# Side-chain replacements in a minibinder against a Cryobacterium oxidoreductase

A phenylalanine projects from a helix of the target, a nitroreductase family deazaflavin-dependent oxidoreductase from Cryobacterium, amid leucines, a methionine and several arginines. A 92-residue minibinder is modelled against this surface. All structures here are computed, and the effect of each replacement is inferred from a prediction of the interface, not from a measurement.

Target sequence: MSFDDRHRQMYSGGRPGRAALRSNRFMGRLAASGLLGWWLIRLDTVNPKSGTPLRLPLVTARVDRRRYVVSMLGQGARWVRNVRAADGRVSIRAGMSRAVQLTEVDVGRRPAIIKNYLQRAPGARPHIPVDKDAPVAEFAAIAADYPVFEIGRVR

Starting binder sequence: DPRADVLYYLDRFREAAERNGLGLDDLDNPELRALGREFLRLLLRIFRRHGDPTFLDLMNEALRDPEYRDAATLALRAMTGYSILDDFDDDG

The predicted pose of the binder on its target:
């Protein structure tokens, strides 16, 4: 069984198994340490109804000196719903915690960002059905399915 | 010895990058992919047996050492490229 097949199997049914949860805890701590700068960050969100925190590691994309986060699981990801409910006001930890404004990127701008993301995050490749080396234009067909947020300063 | 194990893998990353002419952003090379998986297993073992401070201190030391900085950067990036970087952290 290839690594990609095992990675997909860990998310079978849309939920991570126990091995995935343990690896996510480790990666969250690594991200929060700041050792990778803003290559790997911990995103801190809250459930708008319960107030329950959701913290997760995200590999960032960088295009034209701007930084982005991409939802590899698409529109149904819990962090996407939390971010939208908070109007993009969340925090990121990569060493120190920082309040940020996440701004949802228009669908037409997503193709280049998703392609850059796939270069940096091979683990996302099984979840996004366009080859990382395909022309940017080929990402347009799936761009609406994968939310992208630009990371900006608050205010 | 966690430090010796980390340095052994950092030397392997440096050698692989030199052998294949790879920069810090080239994560597709099969040898780097295999090393990234092995390194993830090592760091998870250190994390389980010794806790956060040990693996973070070792990696911070390597990133500050000019001899190991590039290898440590590459190792961390190769490892995170194949990690489980999902957006599900709790049971819903």
């Amino acid at each position: 069984m290839s690594f990609d097949d095992r990675h997909r199997q860990m998310y079978s049914g849309g939920r991570p198994g126990r091995a995935a949860l343990r690896s996510n805890r480790f990666m969250g701590r690594l991200a929060a340490s700041g050792l990778l700068g803003w290559w790997l960050i911990r995103l801190d969100t809250v459930n708008p109804k319960s107030g329950t925190p959701l913290r997760l590691p995200l590999v960032t994309a960088r295009v034209d000196r701007r930084r982005y986060v991409v939802s590899m699981l698409g529109q149904g990801a819990r962090w996407v719903r939390n971010v939208r409910a908070a109007d993009g006001r969340v925090s990121i930890r990569a060493g120190m915690s920082r309040a940020v404004q996440l701004t949802e990127v228009d669908v037409g701008r997503r193709p280049a960002i998703i392609k850059n993301y796939l270069q940096r995050a091979p683990g996302a490749r099984p979840h996004i059905p366009v080859d990382k080396d395909a022309p940017v234009a080929e990402f347009a067909a799936i761009a609406a399915d994968y939310p992208v947020f630009e990371i900006g300063r608050v205010r | 010895d966690p430090r010796a194990d980390v340095l052994y893998y950092l030397d392997r990353f440096r050698e692989a990058a030199e052998r294949n002419g790879l920069g810090l952003d080239d994560l597709d090379n099969p040898e780097l992919r295999a090393l990234g998986r092995e390194f993830l297993r090592l760091l998870l073992r250190i994390f389980r047996r010794h806790g956060d401070p040990t693996f973070l201190d070792l990696m911070n030391e390597a990133l500050r050492d000019p001899e190991y900085r590039d290898a440590a950067t590459l190792a961390l990036r190769a490892m995170t490229g194949y990690s489980i970087l999902d957006d599900f952290d709790d049971d819903g």

Each variant is made from the best design so far, called the incumbent, and compared with it. Replacements are always in the binder.

## I84F

I84 lies in the loop after the binder's fourth helix, against target H7, M10, Y11, A20 and S23. Replacing it with phenylalanine is predicted to be beneficial, and this variant becomes the incumbent.

The ring meets different partners, target M72 and A121. The loop appears to settle into a new position, perhaps because the larger side chain can bury more nonpolar surface there.

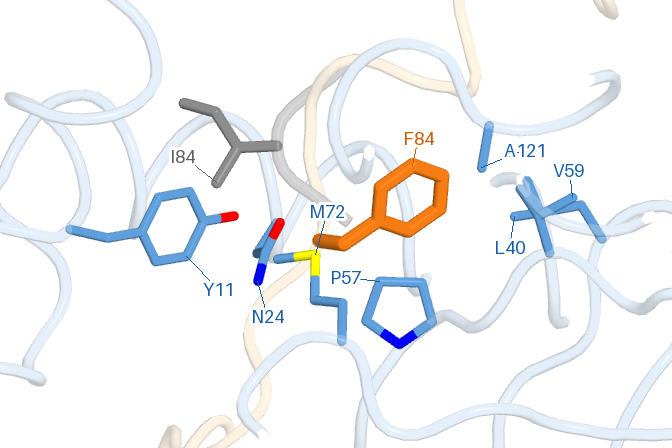
I84F, with the old side chain in gray, the new one in orange and target residues, including Y11, M72 and A121, in blue. The close-ups each come from a single predicted structure, whose polar contacts are dashed; some don't hold up in repeat predictions, and the text doesn't count them.

## R77A

In helix 4, binder R77 rests against target W39. Predicted affinity falls sharply with alanine, so arginine stays.

The model cannot place this variant reliably. Arginine can lay its long chain and flat, charged tip along a tryptophan ring, an interaction that a methyl group probably cannot replace.

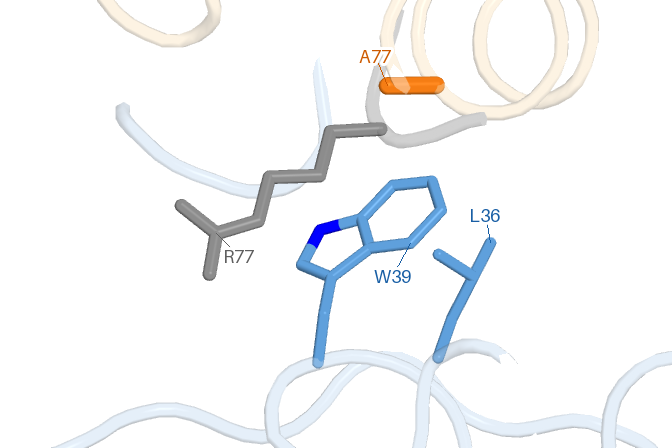
R77A beside target L36 and W39.

## D87Y

In the incumbent, binder loop residue D87 forms a salt bridge with target R78. The tyrosine variant ranks far lower and is set aside.

No dependable binding arrangement emerges. Tyrosine removes the negative charge and adds a bulky ring, and either change could be responsible.

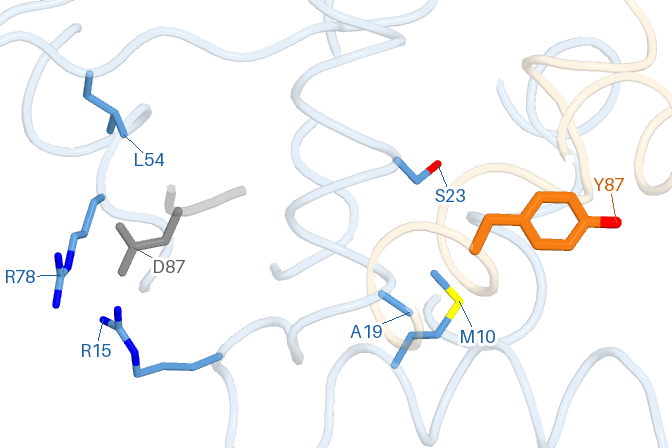
D87Y superimposed on the incumbent's pose, near target R15, L54 and R78.

## M79F

Binder M79, in helix 4, touches target F26 and M27. Phenylalanine here is expected to hurt, and methionine is retained.

The variant's position on the target is uncertain. Both side chains are hydrophobic, so shape is the likely issue: methionine can bend into spaces that exclude a rigid ring.

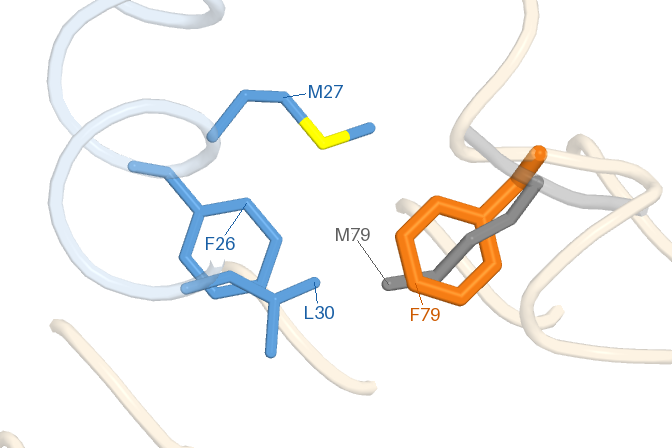
M79F with target F26, M27 and L30.

## L43F

From helix 2, binder L43 also contacts target F26. With phenylalanine in its place, the design is much less likely to bind, by the model, and the incumbent stands.

There is no trustworthy complex to inspect. Although aromatic rings can pack well together, the binder already surrounds F26, and another ring may crowd it.

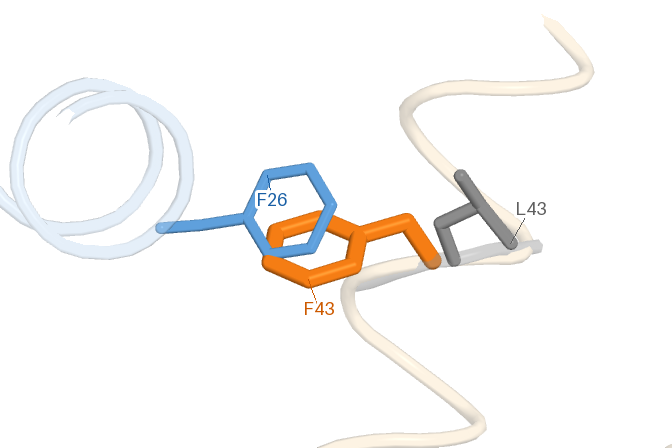
L43F overlaid on the incumbent's pose, next to target F26.

## T80N

T80, in binder helix 4, only grazes target M27, L36, W39, L40 and V59. Asparagine is predicted to be deleterious and is not kept.

The new side chain lies against target W39, while binder F47 loses its contact with target R29. These surroundings are largely nonpolar and probably suit compact threonine better than an amide that needs hydrogen-bond partners.

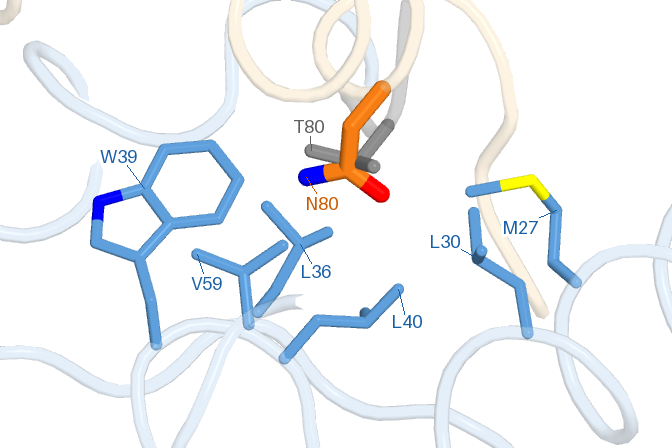
T80N among target M27, L36, W39 and L40.

## M79Y

This variant puts tyrosine in place of binder M79, the neighbor of target F26 and M27. It ranks far below the incumbent, so methionine again remains.

As with phenylalanine, the model finds no convincing placement. Both results suggest that a ring fits poorly, and the cost of burying a hydroxyl could explain why tyrosine fares worse.

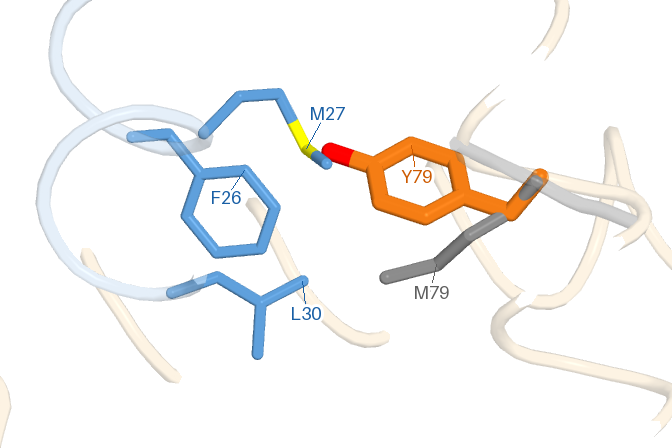
M79Y with target F26, M27 and L30.

## T80F

Phenylalanine now replaces binder T80, which lightly brushes the nonpolar patch around target W39 and L40. Predicted affinity drops steeply, and threonine stays.

The binding geometry is left unresolved. Light contact need not mean spare room: taken with T80N, this suggests a confined space that favors a small, partly nonpolar residue.

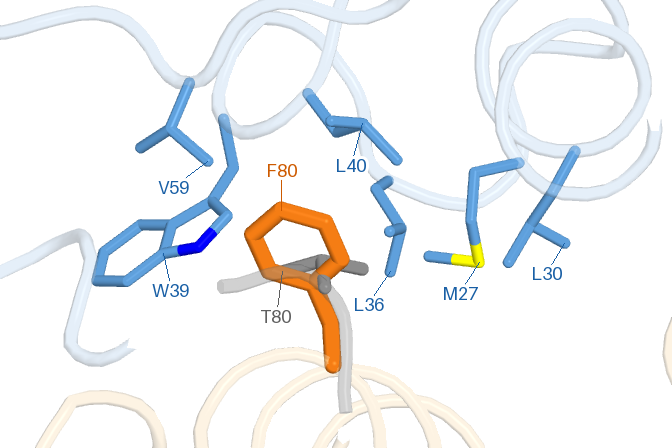
T80F among target M27, W39, L40 and V59.

## L76F

Binder L76, in helix 4, nestles against target L30 and L36. Phenylalanine is expected to hurt badly, leaving the incumbent unchanged.

The prediction is too uncertain to assign new contacts. Leucines can interlock closely, and a broad, flat ring may hold the two surfaces apart.

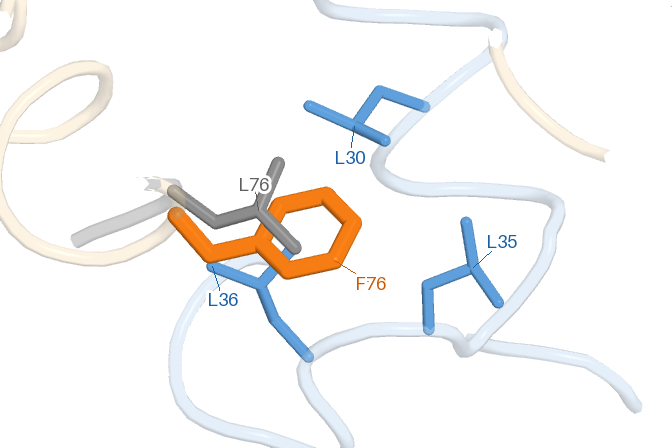
L76F placed on the incumbent's pose, with target L30, L35 and L36.

## N60R

In helix 3, binder N60 touches target L35. Predicted affinity rises with arginine, and the incumbent becomes I84F+N60R.

R60 touches the same leucine and gains no salt bridge. Its longer hydrocarbon stretch may cover L35 better, but the contacts alone do not explain the gain.

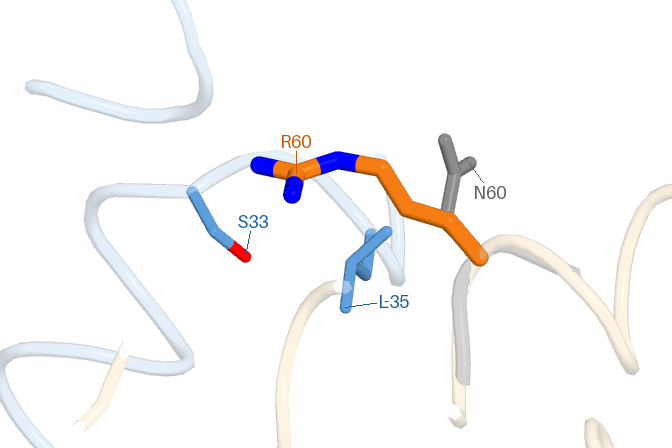
N60R near target S33 and L35.

## D52Y

Binder D52, also in helix 3, lies against target R29 and forms a salt bridge with it. The tyrosine variant is less likely to bind, by the model, and is dropped.

Y52 still touches R29 and hydrogen-bonds to its backbone, but the charge pair is gone. Elsewhere, binder D25 gains contact with target W39 and binder L56 with target L35, while binder R60 and M79 part from target L35 and F26, respectively. The new interactions apparently do not repay the loss of the salt bridge and the earlier packing.

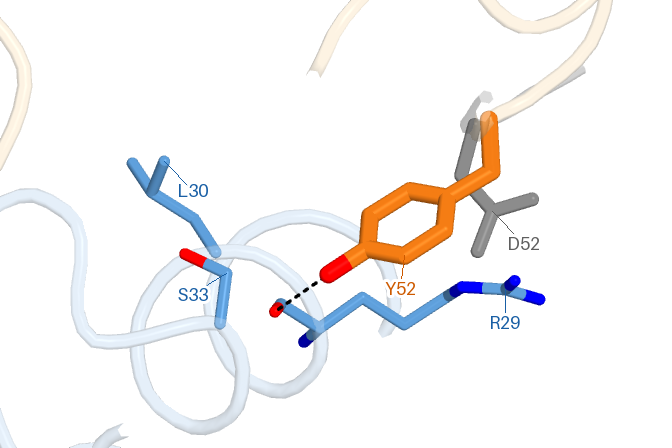
D52Y beside target R29, L30 and S33.

## S83F

S83 follows binder helix 4 and contacts target M27. Phenylalanine is predicted to be about neutral, so the incumbent keeps serine.

The ring has the same partner, M27. There seems to be room for bulk at this position, with little to gain from filling it.

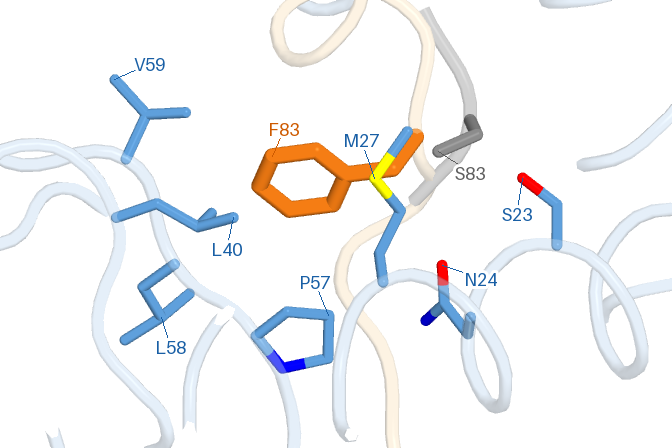
S83F with target S23, N24, M27 and L40.

## L63A

Binder L63 reaches from helix 3 to target L35. Shortening it to alanine is predicted to be strongly deleterious, and leucine is retained.

The model no longer settles on a reliable complex. Alanine probably leaves L35 less well covered, and it may also loosen the packing of the binder's own helices.

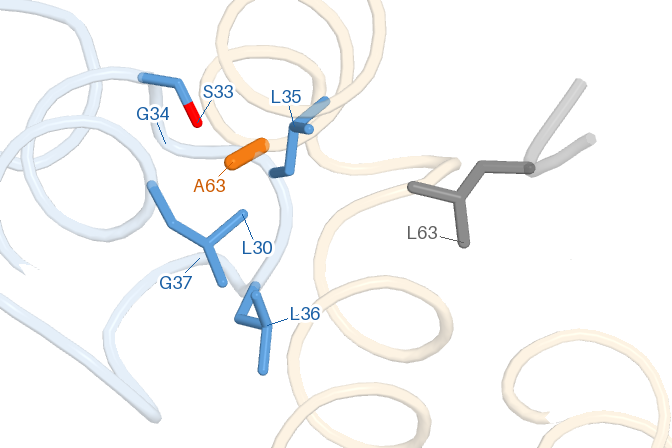
L63A superimposed on the incumbent's pose, near target S33, L35 and L36.

## F88Y

In the binder's C-terminal loop, F88 sits against target P16 and L21. Tyrosine is expected to help, making I84F+N60R+F88Y the incumbent.

Y88 keeps the P16 contact, leaves L21 and makes a backbone hydrogen bond to target N24. Binder R33 also ceases to lie close to target R125, which carries the same charge. The benefit may therefore come from a shift in position, with no clear role for the added hydroxyl itself.

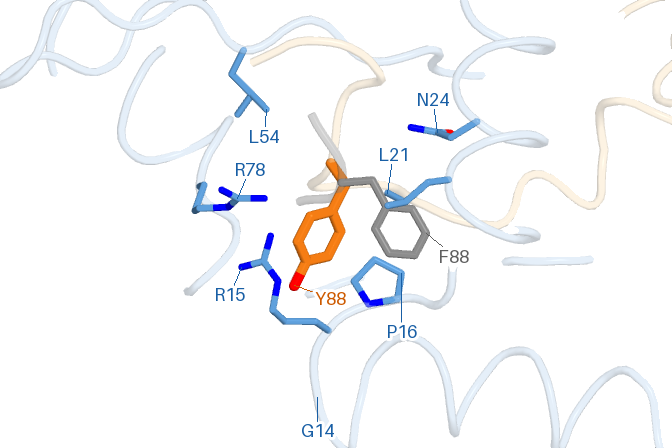
F88Y with target P16, L21 and N24.

## F47A

Binder F47, in helix 2, leans on target F26. The alanine variant ranks higher and takes over as the incumbent.

A47 makes only glancing contact with target F26 and R29. Binder M59 and L76 now reach target L35, while binder R60 leaves it. L76 also loses target L30, and binder D52 packs less closely against R29 while keeping its salt bridge. Removing a ring from the busy region around F26 may let the helices seat more comfortably.

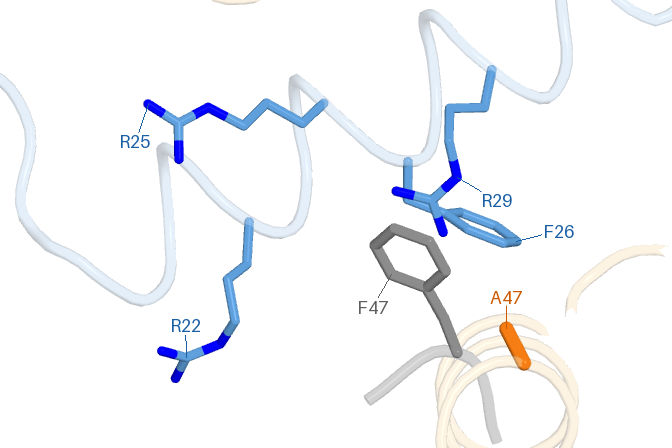
F47A near target R22, R25, F26 and R29.

## I84F+N60R+F88Y+F47A

The best design of the series carries these four replacements and ranks far above the starting binder in predicted affinity.

Final binder sequence: DPRADVLYYLDRFREAAERNGLGLDDLDNPELRALGREFLRLLLRIARRHGDPTFLDLMREALRDPEYRDAATLALRAMTGYSFLDDYDDDG

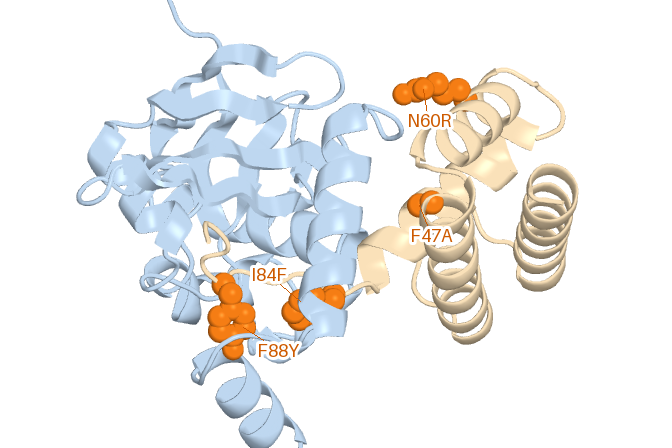
The whole final complex, with the target in pale blue, the binder in pale orange and the side chains that differ from the start as orange spheres.

## What this target wants from a binder

The predictions favor a closely fitted hydrophobic center. Binder L40, L43, L44 and F55 surround target F26, while binder M59, L63 and L76 cover target L35. Leucine is preferred to phenylalanine at binder positions 43 and 76, and to alanine at 63. Flexible methionine suits position 79, compact threonine suits 80, and alanine does better than phenylalanine at 47.

Around that center, the model favors acidic side chains facing the target's basic ones. Binder D52 pairs with target R29, binder D28 with target R125 and K132, and binder D90 with target R25, although only the first pairing is probed by a replacement. Aspartate is also preferred to tyrosine at binder position 87. Arginine is favored at 77, against target W39, and at 60, for less evident reasons.

Aromatic replacements fare best in parts of the binder's C-terminal loop: phenylalanine is favored at 84 and merely tolerated at 83, and tyrosine is favored at 88, beside target P16. The predictions argue against adding rings at the helical contact positions tried here, giving up the aspartates at 52 and 87, or trimming binder L63 and R77 to alanine.